Researcher: The target is Bgt-51729, from Blumeria graminis: MKFLGAASTGAITSLLLLVPAALGTQVYTCYRSQPLSKALIDDLARYATADQVYENDPGYGDRQVHKTHRFSKNKDATGSVDYLIQIVGPQNTIMVFEYSSHSWLECPLS

The starting nanobody, numbered sequentially along its chain, is: QVQLQESGGGLVQAGGSLRLSCAASGSISSINPMGWYRQAPGKQREFVAISIKDFYSYAGSVKGRFTISRDNAKNTVYLQMNSLEPEDTAVYYCNVIEGDEEYWGQGTQVTVSA

Predicted starting complex, target first:
Amino acid sequence: MKFLGAASTGAITSLLLLVPAALGTQVYTCYRSQPLSKALIDDLARYATADQVYENDPGYGDRQVHKTHRFSKNKDATGSVDYLIQIVGPQNTIMVFEYSSHSWLECPLS
Amino acid sequence: QVQLQESGGGLVQAGGSLRLSCAASGSISSINPMGWYRQAPGKQREFVAISIKDFYSYAGSVKGRFTISRDNAKNTVYLQMNSLEPEDTAVYYCNVIEGDEEYWGQGTQVTVSA
Repeated sequence: MKFLGAASTGAITSLLLLVPAALGTQVYTCYRSQPLSKALIDDLARYATADQVYENDPGYGDRQVHKTHRFSKNKDATGSVDYLIQIVGPQNTIMVFEYSSHSWLECPLS
Repeated sequence: QVQLQESGGGLVQAGGSLRLSCAASGSISSINPMGWYRQAPGKQREFVAISIKDFYSYAGSVKGRFTISRDNAKNTVYLQMNSLEPEDTAVYYCNVIEGDEEYWGQGTQVTVSA
């Protein structure tokens, strides 16, 4: 039991430790949009400001939202897709949201 | 090394329109942010608009009146400015970000008279 547990834990731990931080291939996956590259989001996050943090934003009052940036993409002749970047918490974590179905849906980083 | 040249500024009456152009001296990828900033006398330079790939954003004060567009084959970004107001008077600067480098033009004056 301990011997098998150590070997399995060691292999899993080694695999997790050896997973490279190949974060250059990371993307934000939104509900309707094609994946948004981390490089694109990092560039857009440079434009975030503190003066456009609103009560209707996701996580207002729960997460310490420092700054936001809103940007868009034309969808087709009928409209656009709207996005929100938040910079939150003590580590200045970037969160990305897509506006869909009358709400901000999170685009998780993976 | 990128050099930027703005053009299209001038004097216009309130309610009028202008189109600014900014040409880059080298090939600029669509993933490189290209955008517009402005600086009025006695104020800090402020963001106006950016274009990255097929994404765009605007400062709140110009949204609905200004349109950024881009011709990647010509390495040129444009700013169509409609419904101009005296408060839009400023020197307008083009910029591009390539890697860690930020490049700026010399600016073009826009003056909106009442």

Modeller: All structures here are computed, so every effect on binding is a prediction rather than a measurement.

Researcher: The first step gives the binder phenylalanine in place of Ser57 in CDR2 and glycine in place of Ile97 in CDR3. What happens?

Modeller: Ser57 hydrogen-bonds to the target's His69 and touches its Phe71, while Ile97 rests against its Arg46. The modelled interface deteriorates sharply, leaving no reliable pose. Crowding at 57, a lost hydrogen bond or lost packing at 97 could be responsible. The starting design remains the parent.

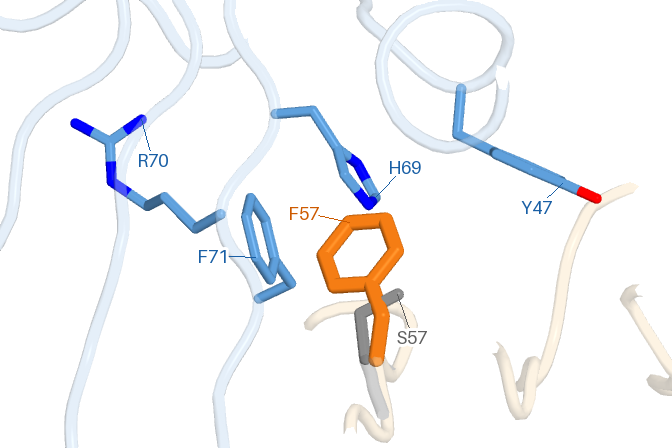
Phenylalanine in place of Ser57, laid onto the parent's pose near target His69, Arg70 and Phe71, with the old side chain gray, the new one orange and target residues blue. Only one of the repeated predictions is pictured each time, with dashes for its possible hydrogen bonds; the text goes by what most predictions agree on, which may be fewer bonds.

Researcher: What about tryptophan in place of Ile50 and isoleucine in place of Phe55, both in CDR2?

Modeller: Ile50 meets the target's Tyr47, and Phe55 sits among its Leu36, Leu40, Phe71, Lys73 and Tyr83. The calculation strongly disfavors the pair and cannot place the binder with confidence. Tryptophan may be too large, or isoleucine may fill the ring's mostly hydrophobic pocket poorly.

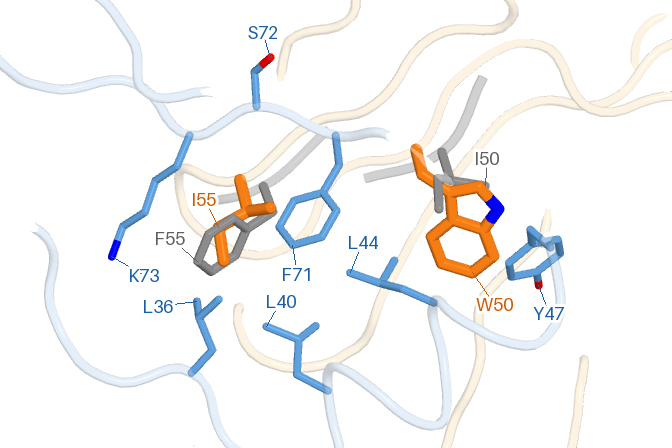
Tryptophan at 50 and isoleucine at 55, with target Leu40, Tyr47 and Phe71.

Researcher: And glutamate in place of Asp54, with tyrosine in place of Phe55?

Modeller: Asp54 forms a salt bridge with the target's Lys73, beside the pocket holding Phe55. The modelled interface improves, and this becomes the parent. Glu54 touches Lys73 without the salt bridge, and Tyr55 keeps all the ring's neighbors, so the contacts don't explain the gain.

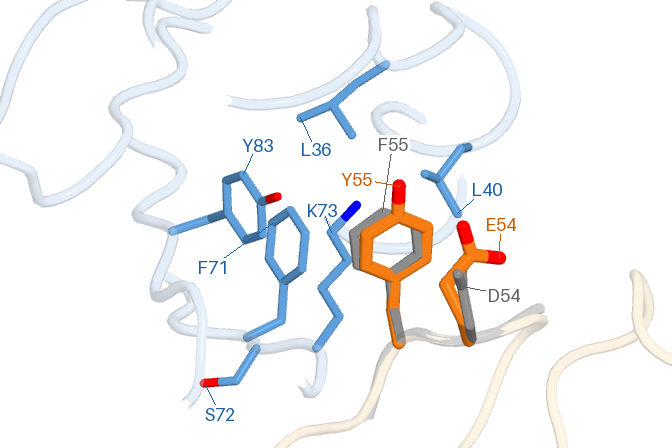
Glutamate at 54 and tyrosine at 55, with target Phe71, Lys73 and Tyr83.

Researcher: Next come phenylalanine in place of Ile52 and glutamine in place of Tyr55.

Modeller: Ile52 lies against the target's helical Leu40 and Leu44, and Tyr55 occupies the pocket. These mutations are predicted to destabilize the complex severely, and no dependable pose emerges. Glutamine probably cannot replace the ring's broad surface, though extra bulk at 52 may contribute.

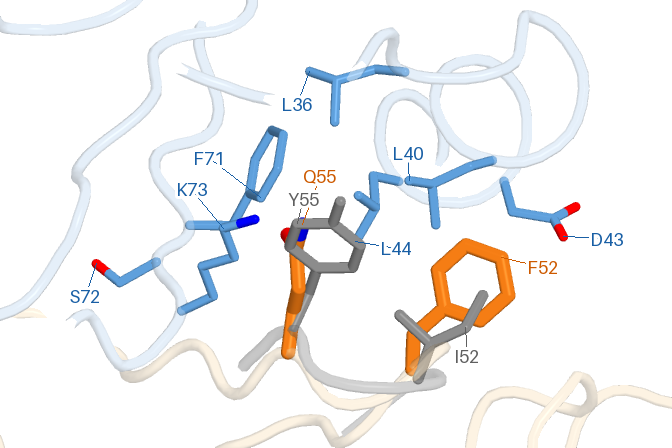
Phenylalanine at 52 and glutamine at 55, laid onto the parent's pose near target Leu40, Leu44 and Phe71.

Researcher: How about glutamate in place of Ile52 and serine in place of Glu54?

Modeller: Ile52 covers the two target leucines, and Glu54 touches the target's Lys73. This is expected to hurt. Ser54 still reaches Lys73, but Glu52 loses Leu44 and approaches the target's Asp43. Like charges at a formerly hydrophobic contact are a plausible cause.

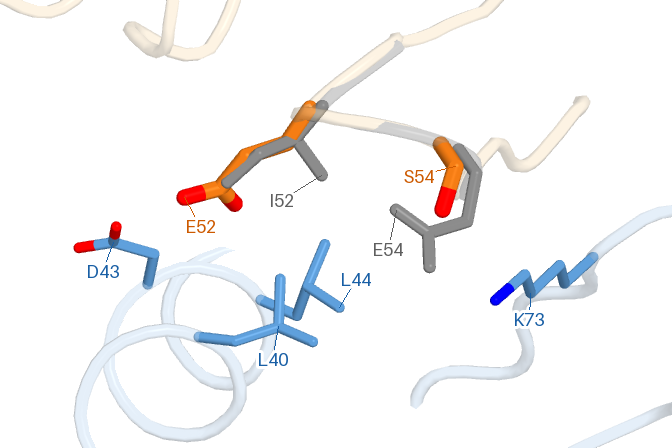
Glutamate at 52 and serine at 54, with target Leu40, Asp43 and Lys73.

Researcher: What of glutamine in place of Glu54 and valine in place of Glu102 in CDR3?

Modeller: Glu54 leans on the target's Lys73, while Glu102 only grazes its Arg46. The prediction is essentially unchanged, and the parent stays. Both replacements keep those contacts, and the binder's Ser57 adds a hydrogen bond to the backbone of the target's Arg70. Neither negative charge appears essential.

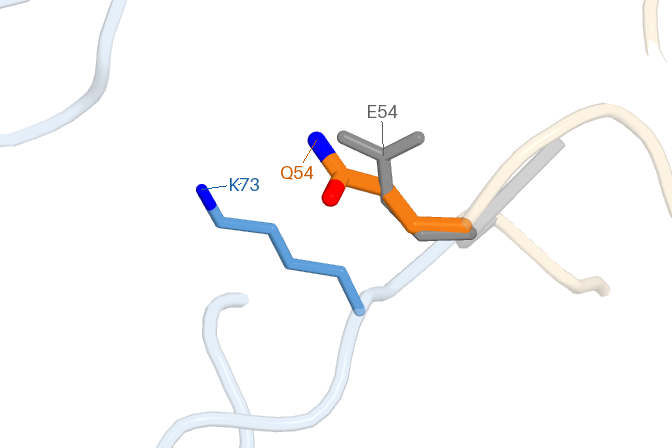
Glutamine at 54, with target Lys73.

Researcher: Now alanine in place of Ile31, in CDR1.

Modeller: Ile31 has no persistent contact with the target. The mutation is favored by the calculation and joins the parent. Ala31 just brushes the target's Asp43, too little to explain the gain; perhaps the smaller side chain lets the loop settle.

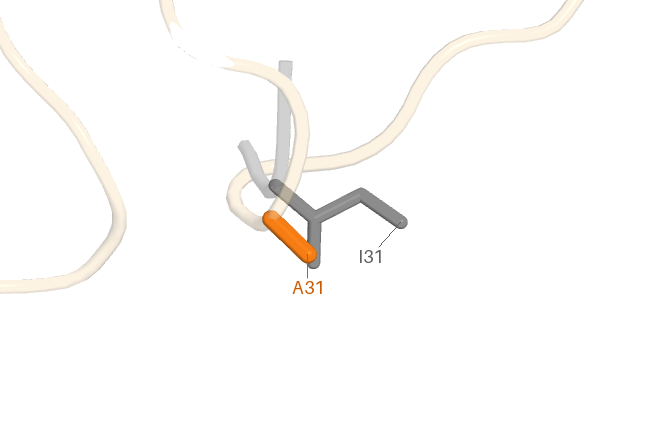
Alanine at 31, with no target residue close enough to draw.

Researcher: What follows from glutamate in place of Pro33 and asparagine in place of Tyr55?

Modeller: Pro33, in CDR1, rests on the target's Asp43, and Tyr55 fills the pocket. The pair is expected to hurt badly, and the binder's placement becomes uncertain. Charge repulsion from Asp43 and loss of the aromatic ring are both plausible causes.

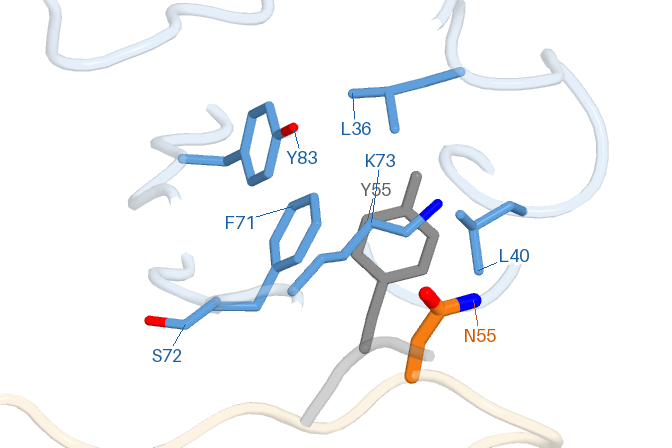
Asparagine at 55, with target Leu36, Leu40, Phe71 and Tyr83.

Researcher: And threonine in place of Tyr56?

Modeller: Tyr56 lies along the target's strand from Ser72 to Asn74, pairing backbones with Ser72 and hydrogen-bonding to Asn74. The modelled interface deteriorates. Thr56 keeps both bonds, and the binder's Glu54 gains backbone hydrogen bonds with Asn74, but the ring's packing disappears. That surface seems to matter more than the added bonds.

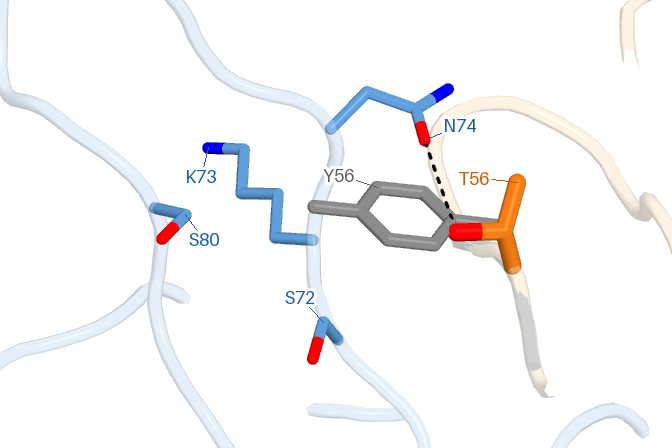
Threonine at 56, with target Ser72, Lys73 and Asn74.

Researcher: Then leucine in place of Ile50, with isoleucine in place of Glu101.

Modeller: Ile50 contacts the target's Tyr47, while Glu101 in CDR3 has no steady partner. The step is predicted to stabilize the complex, and both mutations carry forward. Leu50 still meets Tyr47, and Ile101 stays clear of the target. Leucine's shape may fit better, though this step cannot separate the two.

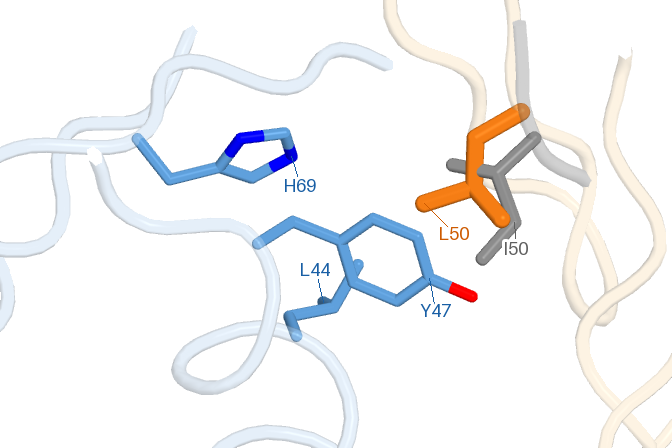
Leucine at 50, with target Leu44, Tyr47 and His69.

Researcher: What about isoleucine in place of Leu50 and leucine in place of Tyr56?

Modeller: Leu50 adjoins the target's Tyr47, and Tyr56 follows its strand. The calculation disfavors this heavily, yielding no trustworthy pose. Leucine at 56 lacks the flat ring and hydroxyl, which may compound any cost of reverting position 50.

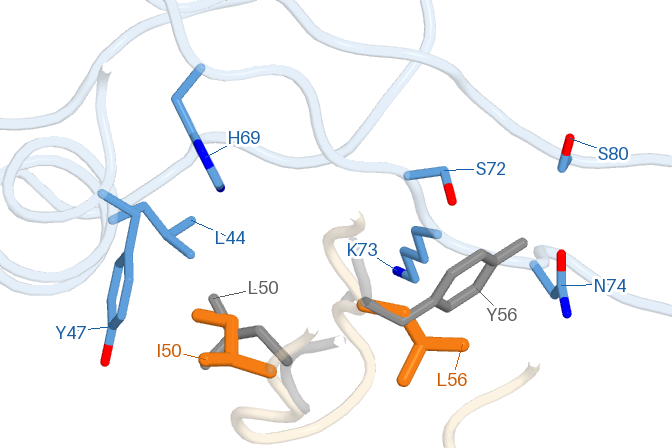
Isoleucine at 50 and leucine at 56, with target Tyr47, Ser72 and Asn74.

Researcher: Next, asparagine in place of Ile52 and glutamine in place of Asp100.

Modeller: Ile52 meets the target's leucine pair, and in this parent Asp100 in CDR3 forms a salt bridge with the target's Arg46. The predicted destabilization is large, with no well-defined pose. A hydrophobic contact and a charge pair are removed together, and either could matter.

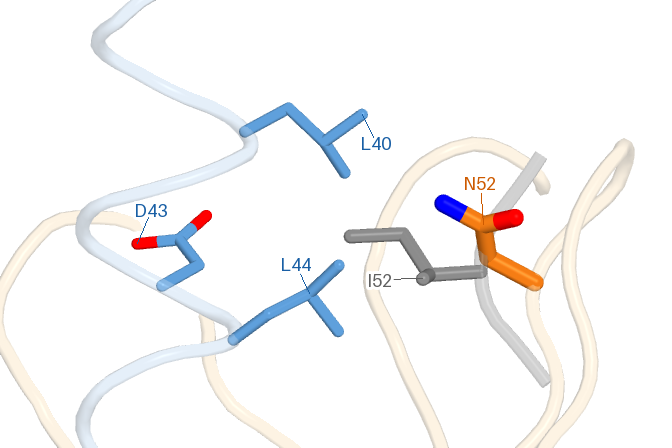
Asparagine at 52, with target Leu40, Asp43 and Leu44.

Researcher: How do leucine in place of Lys53 and valine in place of Ile97 fare?

Modeller: Lys53 makes no lasting target contact, and Ile97 now rests on the target's Tyr47. They are expected to help, and both enter the parent. Leu53 lightly touches the target's Leu40, and Val97 skims Arg46 and Tyr47. Leucine may extend the hydrophobic patch, but such faint contacts leave the reason open.

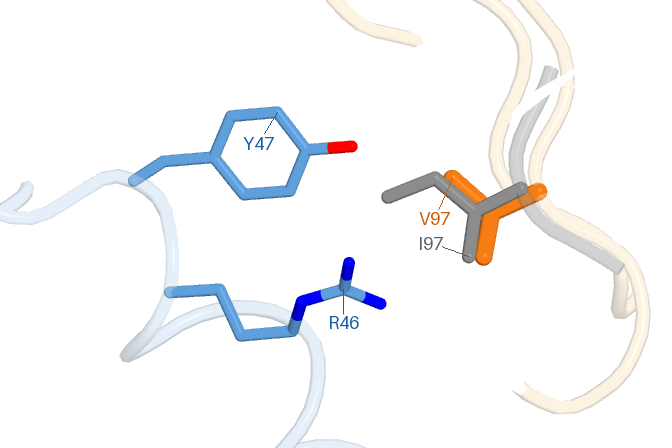
Valine at 97, with target Arg46 and Tyr47.

Researcher: And isoleucine in place of Leu50, with aspartate in place of Gly99?

Modeller: Leu50 sits against the target's Tyr47, while Gly99 in CDR3 has no regular contact. The modelled interface deteriorates. Ile50 keeps Tyr47 and Asp99 finds no partner, but the binder's Ile52 and Asp100 now lie near the target's Asp43. Repulsion between Asp100 and Asp43 could contribute.

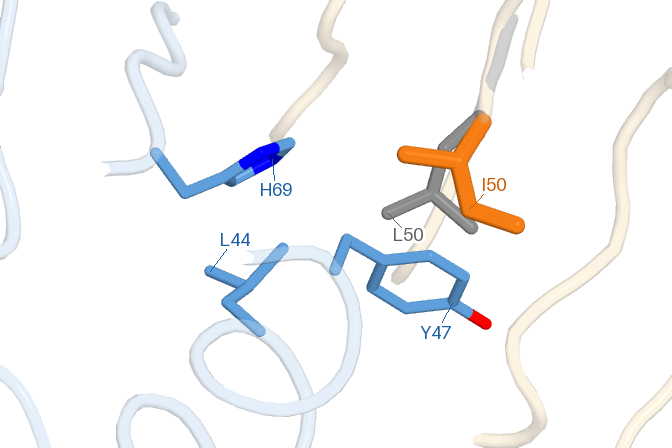
Isoleucine at 50, with target Leu44, Tyr47 and His69.

Researcher: What about tyrosine in place of both Ile52 and Glu54?

Modeller: Ile52 touches the target's Leu40 and Leu44, and Glu54 its Lys73. This is disfavored by the calculation. Tyr52 keeps both leucines and hydrogen-bonds to the target's Asp43, while Tyr54 only skims Ser72 to Asn74. The new bond may not repay the added bulk or the looser Lys73 contact.

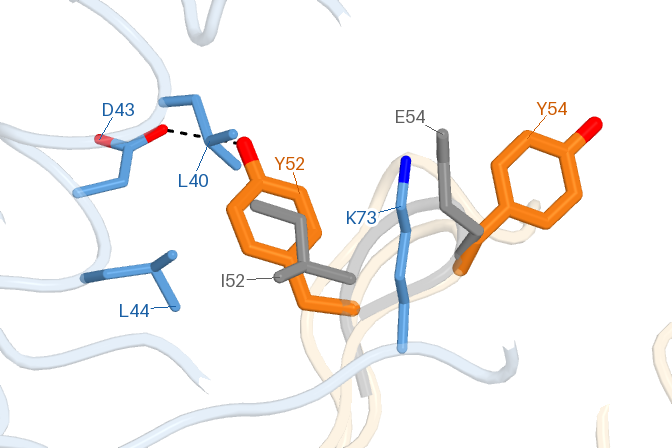
Tyrosines at 52 and 54, with target Leu40, Asp43, Leu44 and Lys73.

Researcher: And isoleucine in place of Leu50 alone?

Modeller: Leu50's partner is still the target's Tyr47. The mutation is predicted to destabilize the complex. Ile50 retains that contact, and the binder's Ile52 again reaches the target's Asp43. This isolates a preference for leucine, perhaps because branching next to the backbone shifts the local packing.

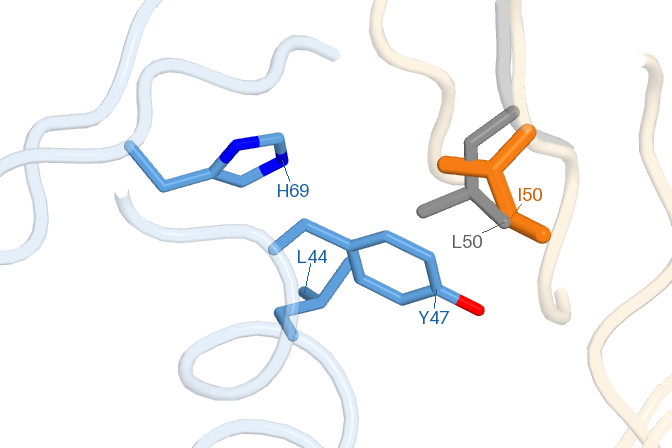
Isoleucine as the sole mutation at 50, with target Leu44, Tyr47 and His69.

Researcher: Now serine in place of Tyr55 and phenylalanine in place of Tyr56.

Modeller: Tyr55 occupies the target's pocket, and Tyr56 lines its strand, bonding to Ser72 and Asn74. The modelled interface deteriorates greatly. Ser55 retains only Phe71, and the binder's Glu54 loses Lys73. Phe56 keeps the packing and backbone pairing but not the Asn74 hydrogen bond. The emptied pocket is probably the larger cost.

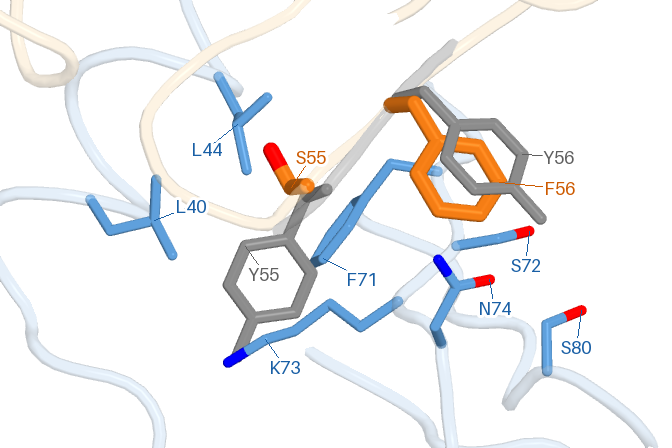
Serine at 55 and phenylalanine at 56, with target Phe71, Ser72, Lys73 and Asn74.

Researcher: What of serine in place of Ile52 and threonine in place of Leu53?

Modeller: Ile52 lies on the target's Leu40 and Leu44, and Leu53 grazes Leu40. The pair is expected to hurt greatly, and no credible pose remains. Small polar side chains presumably leave those leucines poorly covered.

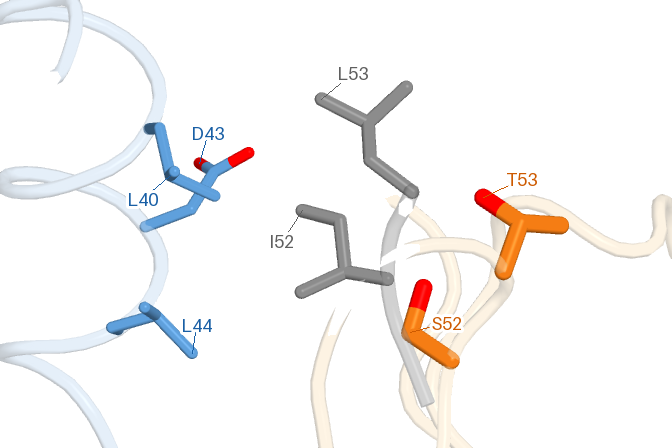
Serine at 52 and threonine at 53, with target Leu40, Asp43 and Leu44.

Researcher: And isoleucine in place of Leu50, with phenylalanine in place of Tyr55?

Modeller: Leu50 contacts the target's Tyr47, and Tyr55 its pocket. The calculation disfavors the combination, although both replacements keep the same partners. Ile50 is unfavorable by itself, so this says little about tyrosine versus phenylalanine.

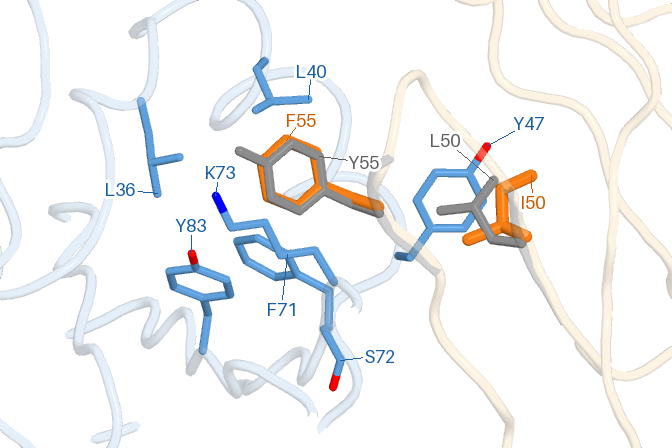
Isoleucine at 50 and phenylalanine at 55, with target Leu40, Tyr47 and Phe71.

Researcher: Which design is best overall?

Modeller: The one carrying Ala31, Leu50, Leu53, Glu54, Tyr55, Val97 and Ile101. It is predicted to be far better than the start, with a confidently modelled interface: QVQLQESGGGLVQAGGSLRLSCAASGSISSANPMGWYRQAPGKQREFVALSILEYYSYAGSVKGRFTISRDNAKNTVYLQMNSLEPEDTAVYYCNVVEGDIEYWGQGTQVTVSA

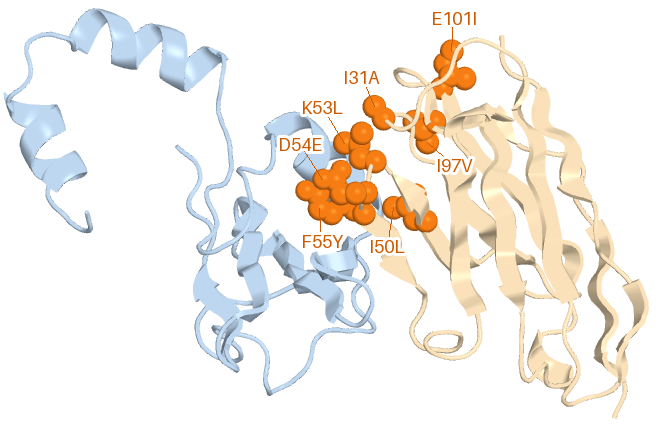
The final complex, with the target pale blue, the binder pale orange and side chains that differ from the start as orange spheres.

Researcher: What does this target want from a binder?

Modeller: The predictions favor an interface carried by CDR2. Position 55 suits an aromatic ring among the target's Leu36, Leu40, Phe71, Lys73 and Tyr83. Tyrosine at 56 covers the target's strand and bonds to Ser72 and Asn74, while serine at 57 bonds to His69 and the Arg70 backbone.

Facing the target's helix, they favor isoleucine at 52 against Leu40 and Leu44, and leucine at 50, which joins the binder's framework Phe47 against the target's Tyr47. Position 54 touches the target's Lys73 but seems not to need a charge, and alanine is preferred to isoleucine at 31.

They argue against losing either ring at 55 or 56, polar or bulky residues at 52, and negative charge near the target's Asp43, though most of that evidence comes from paired mutations.